The target, a YCII-related domain-containing protein from Enterobacterales: MLHAITLEYAGTKHELEKYIDAHKKWLAENIKQGRVVFAGPLEDGTGGFILAHGTESAAVVEMLSDDPFVHQGLVRVEIKTIEPAICSGHFYAGWAGEAKSL

The starting binder, an antibody Fv: VH: QVQLVQSGAEVKKPGASVKVSCKASGYTFDLNYIEWVRQAPRQGLEWMGEILPLRAVTRLNQKFKDRVTMTRDTSTSTVYMELSSLRSEDTAVYYCARPDLSSALLYWGQGTLVTVSS VL: DIVMTQTPLSLSVTPGQPASISCRSSQSVVSEFRPNSLYWYLHKPGQPPQLLIYEISNRASGVPDRFSGSGSGTDFTLKISRVEAEDVGVYYCMQALQFPLTFGGGTKVEIK

In silico complex, binder last:
Amino acid sequence: MLHAITLEYAGTKHELEKYIDAHKKWLAENIKQGRVVFAGPLEDGTGGFILAHGTESAAVVEMLSDDPFVHQGLVRVEIKTIEPAICSGHFYAGWAGEAKSL
Amino acid sequence: QVQLVQSGAEVKKPGASVKVSCKASGYTFDLNYIEWVRQAPRQGLEWMGEILPLRAVTRLNQKFKDRVTMTRDTSTSTVYMELSSLRSEDTAVYYCARPDLSSALLYWGQGTLVTVSS
Amino acid sequence: DIVMTQTPLSLSVTPGQPASISCRSSQSVVSEFRPNSLYWYLHKPGQPPQLLIYEISNRASGVPDRFSGSGSGTDFTLKISRVEAEDVGVYYCMQALQFPLTFGGGTKVEIK
Repeated sequence: MLHAITLEYAGTKHELEKYIDAHKKWLAENIKQGRVVFAGPLEDGTGGFILAHGTESAAVVEMLSDDPFVHQGLVRVEIKTIEPAICSGHFYAGWAGEAKSL
Repeated sequence: QVQLVQSGAEVKKPGASVKVSCKASGYTFDLNYIEWVRQAPRQGLEWMGEILPLRAVTRLNQKFKDRVTMTRDTSTSTVYMELSSLRSEDTAVYYCARPDLSSALLYWGQGTLVTVSS
Repeated sequence: DIVMTQTPLSLSVTPGQPASISCRSSQSVVSEFRPNSLYWYLHKPGQPPQLLIYEISNRASGVPDRFSGSGSGTDFTLKISRVEAEDVGVYYCMQALQFPLTFGGGTKVEIK
């Protein structure tokens, strides 16, 4: 399963700047552990996006509980869980589940 | 479907406390704030505070900070708002609401009338 | 705290006629990170408040197109192009740029 996570800012600029480095460290650790596929800021500057990989939504919720932005109440969170059906041949098979590679 | 169901009406005396519940369903409980908003008779809407259930993180309107406690029970997907040292001006309908990503209060509970009278 | 001031306090409108409600904030409710943090709600008798407009001008799902929002900075307007009997209630603006969240004082709309 892939989990599309949208984070939208709910805190002030000052509060977000205070925790941004800790948030980036949390992202880096979860990328190294294979829980996060990629992450980046939204184009309009209103928040960020995280693509996570895992079998259960509960594991994603637990991972997000340790995000400094989530912990400090600085973001609103939405999760959409996706069963991959079709993927590029360049997409790592370990994230693709049973998707058909094209 | 997102649904917020609140506890029933209460009658209290001045100086007492009231604890209003808001049971949530139809979404990921832990990761979504619940806002508390009240309306006294012939008054407007007043925001009291919010809780993020995941770690019980709260932000409280300073007006109520010393009298309001917000808690949750993750096993029942329920948040609670407790208002202590009740006064007659605390007579109001109390609402829980869940914001969407835009911070709009999109989903509302049915409201809980709390009457404070001597 | 950001103070939200609504005018008028009440409107009595002939069915089918337009209505206009003004909301003014004590400071801008637009920022780099949260543009358009202005919302409109309708509180009908016997019901919880309902979202009408989010982010200044976007109608919530199921809200008729006779409702429109506009404005910028500190001055905002909700318009009802043709008032119907079901539109009776108290209208509130709200800002969500900063805590505490604050509402306008409300505008009661009645049919005359």

The site spanned target strands carrying Glu8, Tyr9 and Arg76, helices carrying Lys13, Val61 and His71, and the loop around Gly73. Antibody residues are marked VH or VL and numbered sequentially along each chain. All structures and outcomes here were predicted by a model, so real binding may differ.

## Trial 1: VH L52H/R59V/S102A

VH Arg59 formed a salt bridge with target Glu15 and a hydrogen bond to the Gly73 backbone. VH Leu52 and Ser102 only grazed target Val70 and Glu8, respectively. The predicted effect was negative. The model could not place the variant reliably, and the start remained the working design.

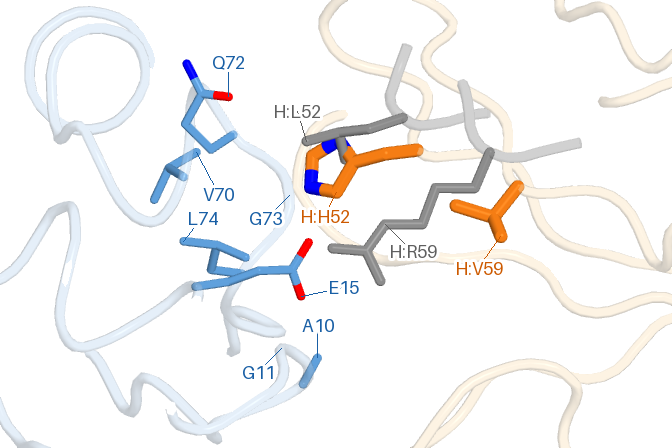
VH R59V and L52H near target Glu15, Val70 and Gly73, with old side chains gray, new ones orange and target residues blue. Only one of the repeated predictions is pictured each time, with dashes for its possible hydrogen bonds; the description keeps to bonds found in a majority of the models.

## Trial 2: VH D30L/Y33A/E35W

VH Tyr33 lay against target Gly73 and Arg76, hydrogen bonding to the glycine's backbone. VH Glu35 paired with that arginine, and VH Asp30 brushed target Val61. By the model, this variant was less likely to bind. No dependable pose emerged; removing one ring while adding a larger one nearby may have spoiled the fit.

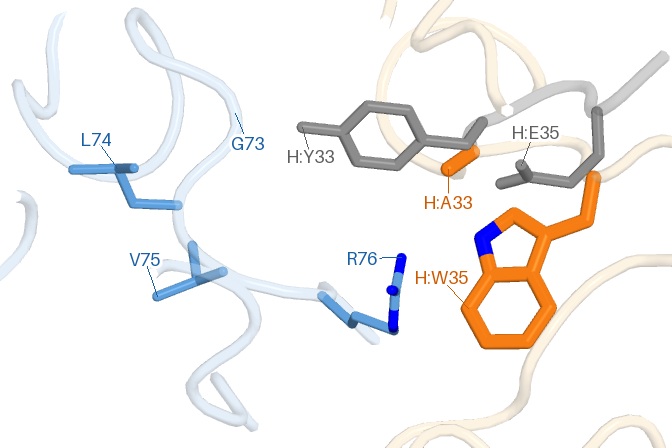
VH Y33A and E35W beside target Gly73 and Arg76.

## Trial 3: VH L54W/R55E and VL F33Y

VH Leu54 touched target Ser65, VH Arg55 hydrogen bonded to target His71, and VL Phe33 rested on target Tyr9, Lys13 and Leu16. Together, the mutations had a negative predicted effect. With three contacts altered and the new arrangement uncertain, none could be singled out.

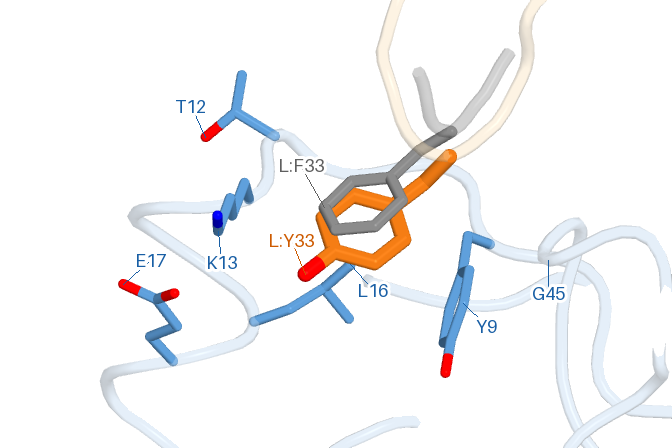
VL F33Y near target Tyr9, Lys13 and Leu16.

## Trial 4: VH R59S

This mutation shortened the CDR-H2 side chain that reached target Glu15 and Gly73. Binding became less likely in the model, which found no convincing pose. Serine is uncharged and was probably too short to replace either interaction.

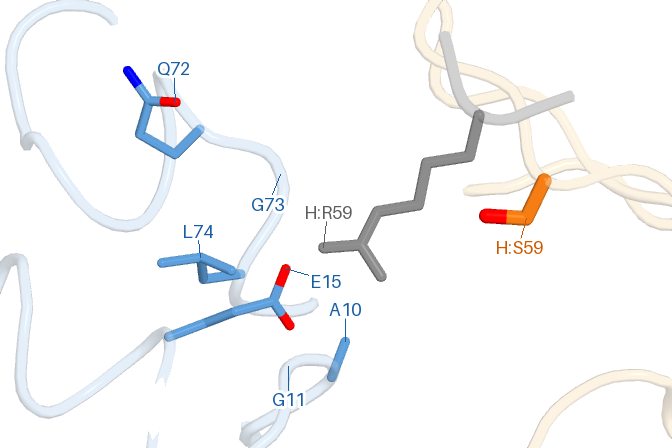
VH R59S with target Glu15, Gln72 and Gly73.

## Trial 5: VH R55K and VL E32R/F33V

VH Arg55 contacted target His71, while VL Glu32 formed a salt bridge with target Lys13, which VL Phe33 also touched. The prediction was negative, and the geometry unresolved. Putting arginine opposite a lysine could have turned attraction into repulsion, though that mutation was not tested alone.

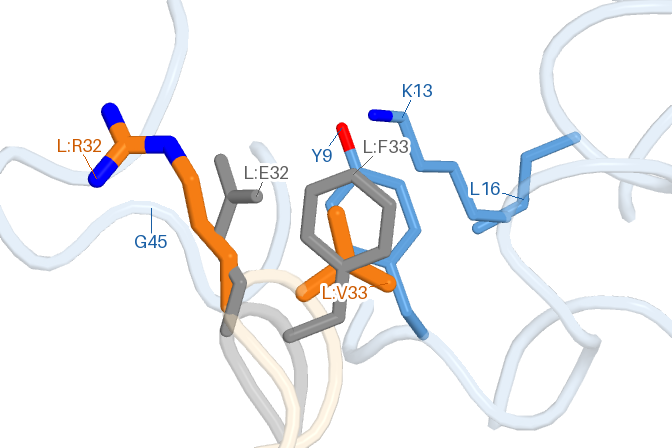
VL F33V and E32R near target Tyr9, Lys13 and Leu16.

## Trial 6: VH P99S/S103F and VL F33I

In CDR-H3, VH Ser103 hydrogen bonded to target Arg76, which VH Pro99 just reached. VL Phe33 covered target Tyr9, Lys13 and Leu16. The model judged the combination less likely to bind and gave it no reliable placement. One possible cost was the serine hydroxyl, whose hydrogen bond phenylalanine cannot supply.

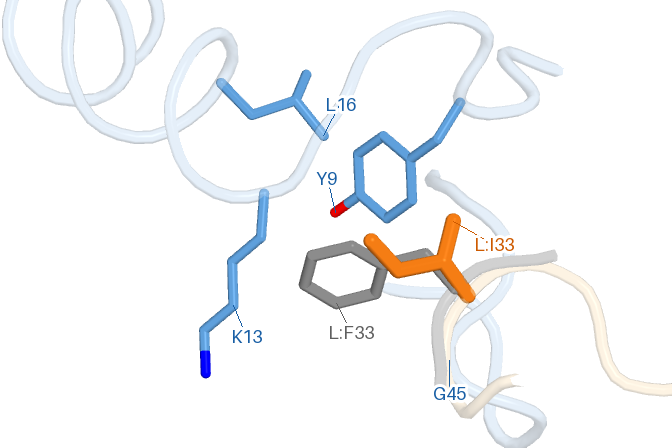
VL F33I with target Tyr9, Lys13, Leu16 and Gly45.

## Trial 7: VL F33I

Here only the CDR-L1 ring against target Tyr9, Lys13 and Leu16 was replaced. The predicted effect was positive, and this became the working design.

VL Ile33 kept the contacts with target Tyr9 and Lys13 but gave up Leu16. A compact, branched side chain may have fitted more easily, although the contacts alone did not explain the gain. The result also suggested that the trouble in trial 6 involved its VH mutations.

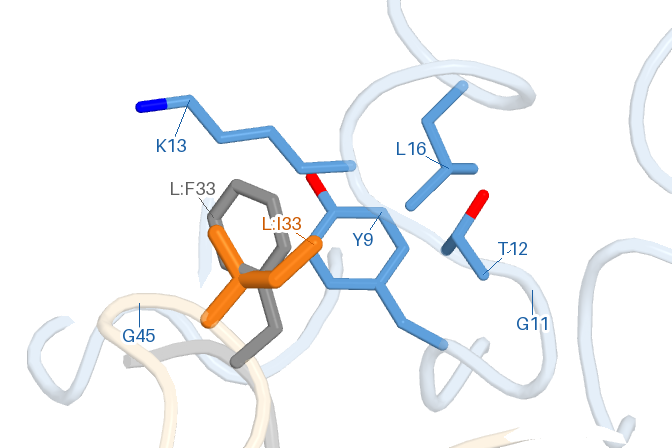
VL F33I among target Tyr9, Thr12, Lys13 and Leu16.

## Trial 8: VH N32I/R59E

VH Asn32 made marginal contact with target Val77, and VH Arg59 still paired with target Glu15. The variant was far less likely to bind, by the model. Its pose was uncertain, but a glutamate facing target Glu15 would be expected to repel it. The mutation at VH position 32 may also have contributed.

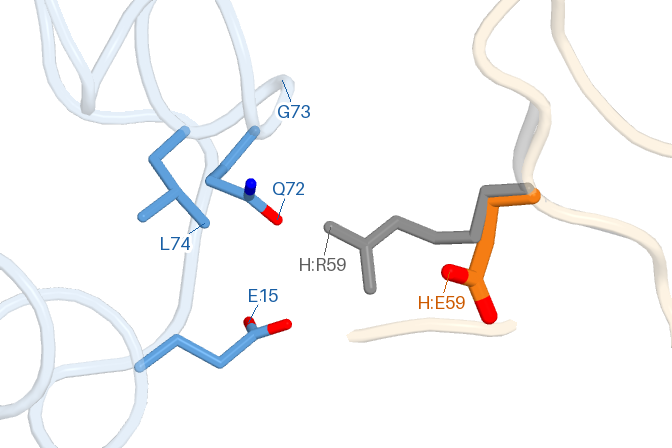
VH R59E near target Glu15 and Gly73, with the variant laid onto the earlier design's pose.

## Trial 9: VL R34T/P35Q

VL Arg34 lay along target Tyr9 and Ala10, hydrogen bonding to the backbone of both, and VL Pro35 touched target Thr46. The predicted effect was strongly negative, with no trustworthy structure to inspect. Losing arginine's reach and proline's rigidity together may have loosened CDR-L1's hold.

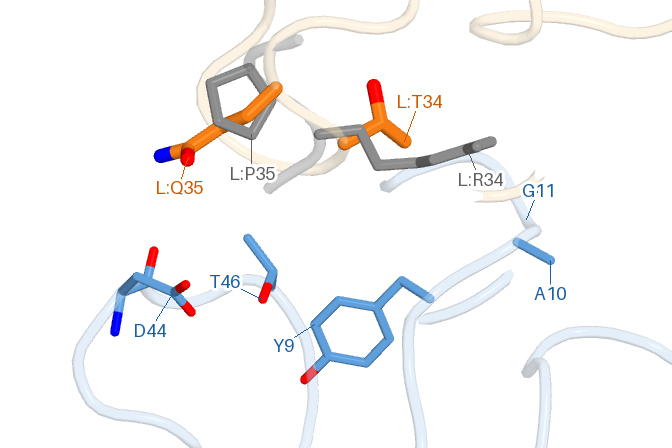
VL R34T/P35Q overlaid on the earlier design's pose, beside target Tyr9, Ala10 and Thr46.

## Trial 10: VH R55N

In the working design, VH Arg55 formed a salt bridge with target Asp66 and both touched and hydrogen bonded to His71. Asparagine made binding more likely in the model and was carried forward.

VH Asn55 hydrogen bonded to the backbone of target His71. A short polar side chain has less flexibility to give up on binding, which may have outweighed the lost salt bridge.

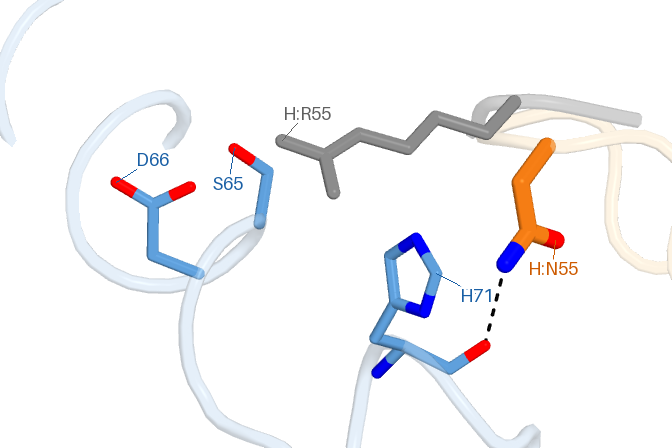
VH R55N with target Ser65, Asp66 and His71.

## Trial 11: VH D100R and VL I33L/R34G

VH Asp100 skimmed target Arg76, VL Ile33 met target Tyr9 and Lys13, and VL Arg34 lay against target Tyr9 and Ala10. The modelled chance of binding fell sharply, and no clear pose remained. Added positive charge near target Arg76 and the loss of a long CDR-L1 side chain were both plausible causes.

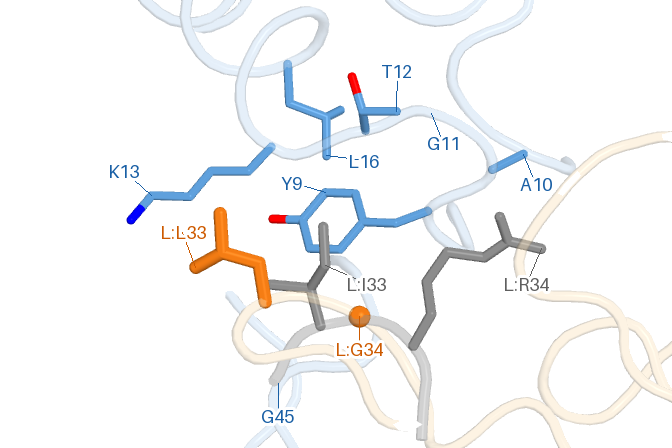
VL I33L/R34G near target Tyr9, Ala10 and Lys13.

## Trial 12: VH Y33F/V57L

VH Tyr33 contacted target Gly73 and Arg76 and hydrogen bonded to the Gly73 backbone. VH Val57 scarcely reached target His71 and Gly73. This pair was far more likely to bind, by the model, and joined the working design.

VH Phe33 stayed against target Gly73, while VH Leu57 reached target Gln72. VH Arg59 exchanged its salt bridge with target Glu15 for hydrogen bonds to the Gln72 and Gly73 backbone, and VH Glu35 and Glu50 lost their bridges to target Arg76. A closer fit around the loop apparently outweighed those charge pairs, but neither mutation could take the credit alone.

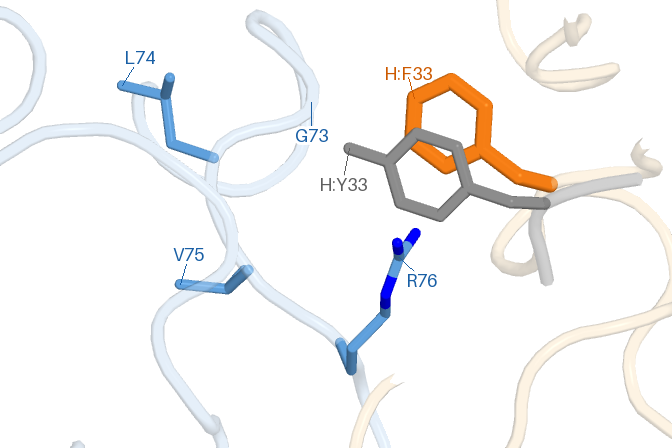
VH Y33F beside target Gly73, Leu74, Val75 and Arg76.

## Trial 13: VL S37K

VL Ser37 had no consistent contact with the target. Lysine left the predicted chance of binding about the same, so the working design kept serine.

VL Lys37 formed a salt bridge with target Glu8, and VH Glu50 regained its bridge to target Arg76. However, VL Glu55 now sat near the similarly charged target Glu8, and VL Arg34 lost a hydrogen bond to the target Ala10 backbone. These gains and costs may have cancelled.

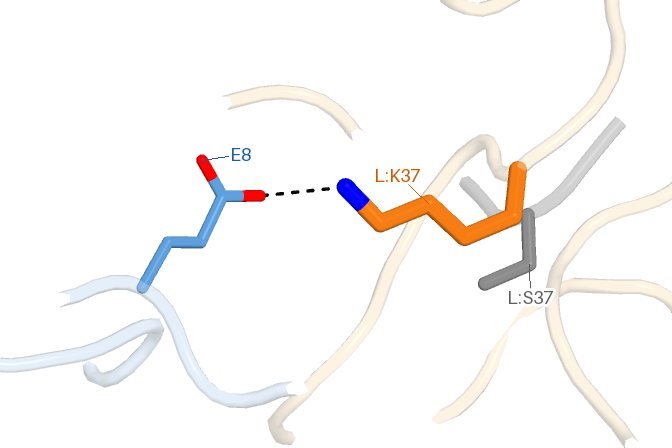
VL S37K and target Glu8.

## Trial 14: VH L101N

VH Leu101 lay across the target's strands, touching Thr6, Glu8, Arg76, Val77 and Glu78. Replacing it had a negative predicted effect.

VH Asn101 hydrogen bonded to target Glu78 but touched only that residue and Glu8, while VH Glu50 again paired with target Arg76. Leucine's broad coverage was probably worth more, since even charged side chains have carbon-rich stems that suit a hydrophobic partner.

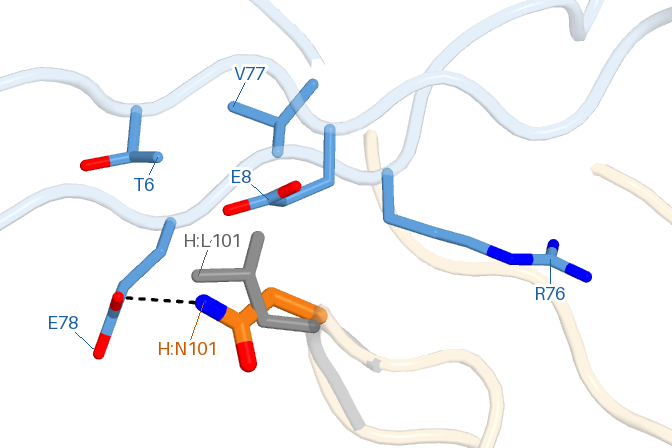
VH L101N with target Thr6, Glu8, Arg76, Val77 and Glu78.

## Trial 15: VH N55L

VH Asn55 hydrogen bonded to the backbone of target His71. With the similarly sized leucine, the model found binding far less likely.

VH Leu55 rested against target His71 without that bond, and VH Arg59 lost its own to the target Gln72 backbone. New contacts from VH Phe33 and Glu50 to target Arg76 did not compensate. The backbone here seemed to need a polar partner.

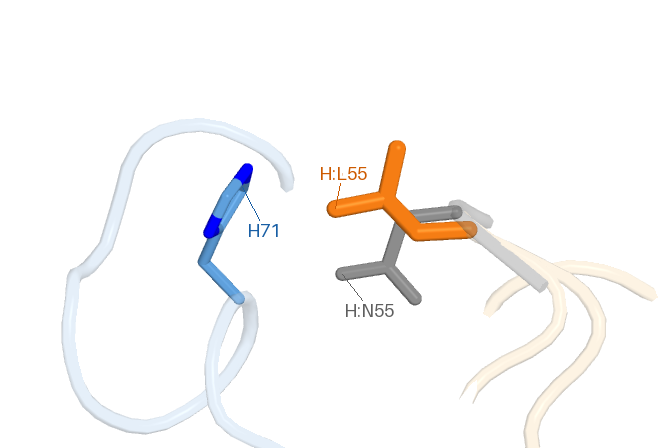
VH N55L beside target His71.

## Trial 16: VH D30I and VL V30S/S37K

None of the three replaced residues consistently touched the target in the working design. The predicted effect was positive, and all three mutations were kept.

VH Ile30 settled against target Val61, while VL Ser30 made no lasting contact. VL Lys37 again paired with target Glu8, with the same drawbacks as in trial 13, and VL Arg34 now sat near the positively charged target Arg76. The added hydrophobic contact was a plausible benefit, but only VL S37K had been tested alone, so the source of the gain remained open.

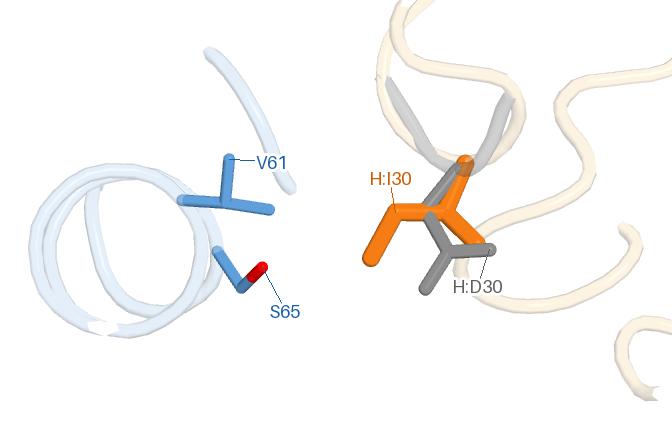
VH D30I near target Val61 and Ser65.

## What this target wants from a binder

The best design overall came from trial 16: VH: QVQLVQSGAEVKKPGASVKVSCKASGYTFILNFIEWVRQAPRQGLEWMGEILPLNALTRLNQKFKDRVTMTRDTSTSTVYMELSSLRSEDTAVYYCARPDLSSALLYWGQGTLVTVSS VL: DIVMTQTPLSLSVTPGQPASISCRSSQSVSSEIRPNKLYWYLHKPGQPPQLLIYEISNRASGVPDRFSGSGSGTDFTLKISRVEAEDVGVYYCMQALQFPLTFGGGTKVEIK

It carried VH D30I/Y33F/R55N/V57L and VL V30S/F33I/S37K. By the model, it was far more likely to bind than the start, and its interface was confidently predicted.

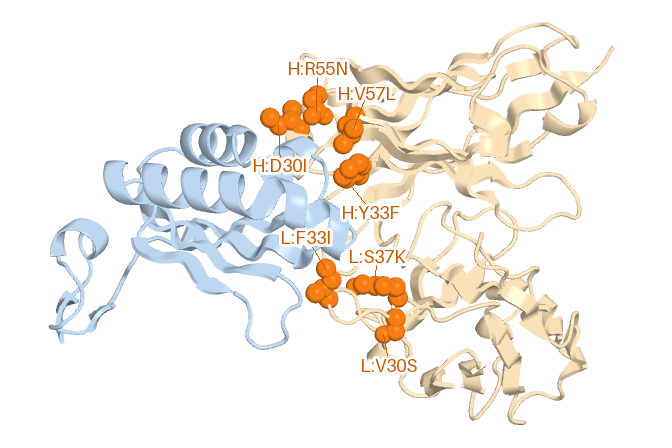
The final complex, with the target pale blue, the binder pale orange and side chains that differ from the start as orange spheres.

The predictions favored hydrophobic side chains across the site: VH Leu101 on the strands and VL Ile33 against target Tyr9 and Lys13. Combined mutations also supported VH Phe33 and Leu57 at target Gly73 and Gln72, and VH Ile30 joining VH Leu31 at target Val61.

Among polar contacts, they favored hydrogen bonds to the target backbone, from a short VH Asn55 to His71 and a long VH Arg59 to Gly73. The best design also retained VL Arg34 at target Tyr9, VL Glu32 opposite target Lys13 and VH Ser103 at target Arg76.

They argued against shortening VH Arg59, putting leucine at VH position 55 or trading VH Leu101 for a small polar residue. Charge reversals facing target Lys13, Glu15 or Arg76 also fared poorly, though always alongside other mutations. Overall, close packing and backbone hydrogen bonds were better guides to predicted binding than extra salt bridges.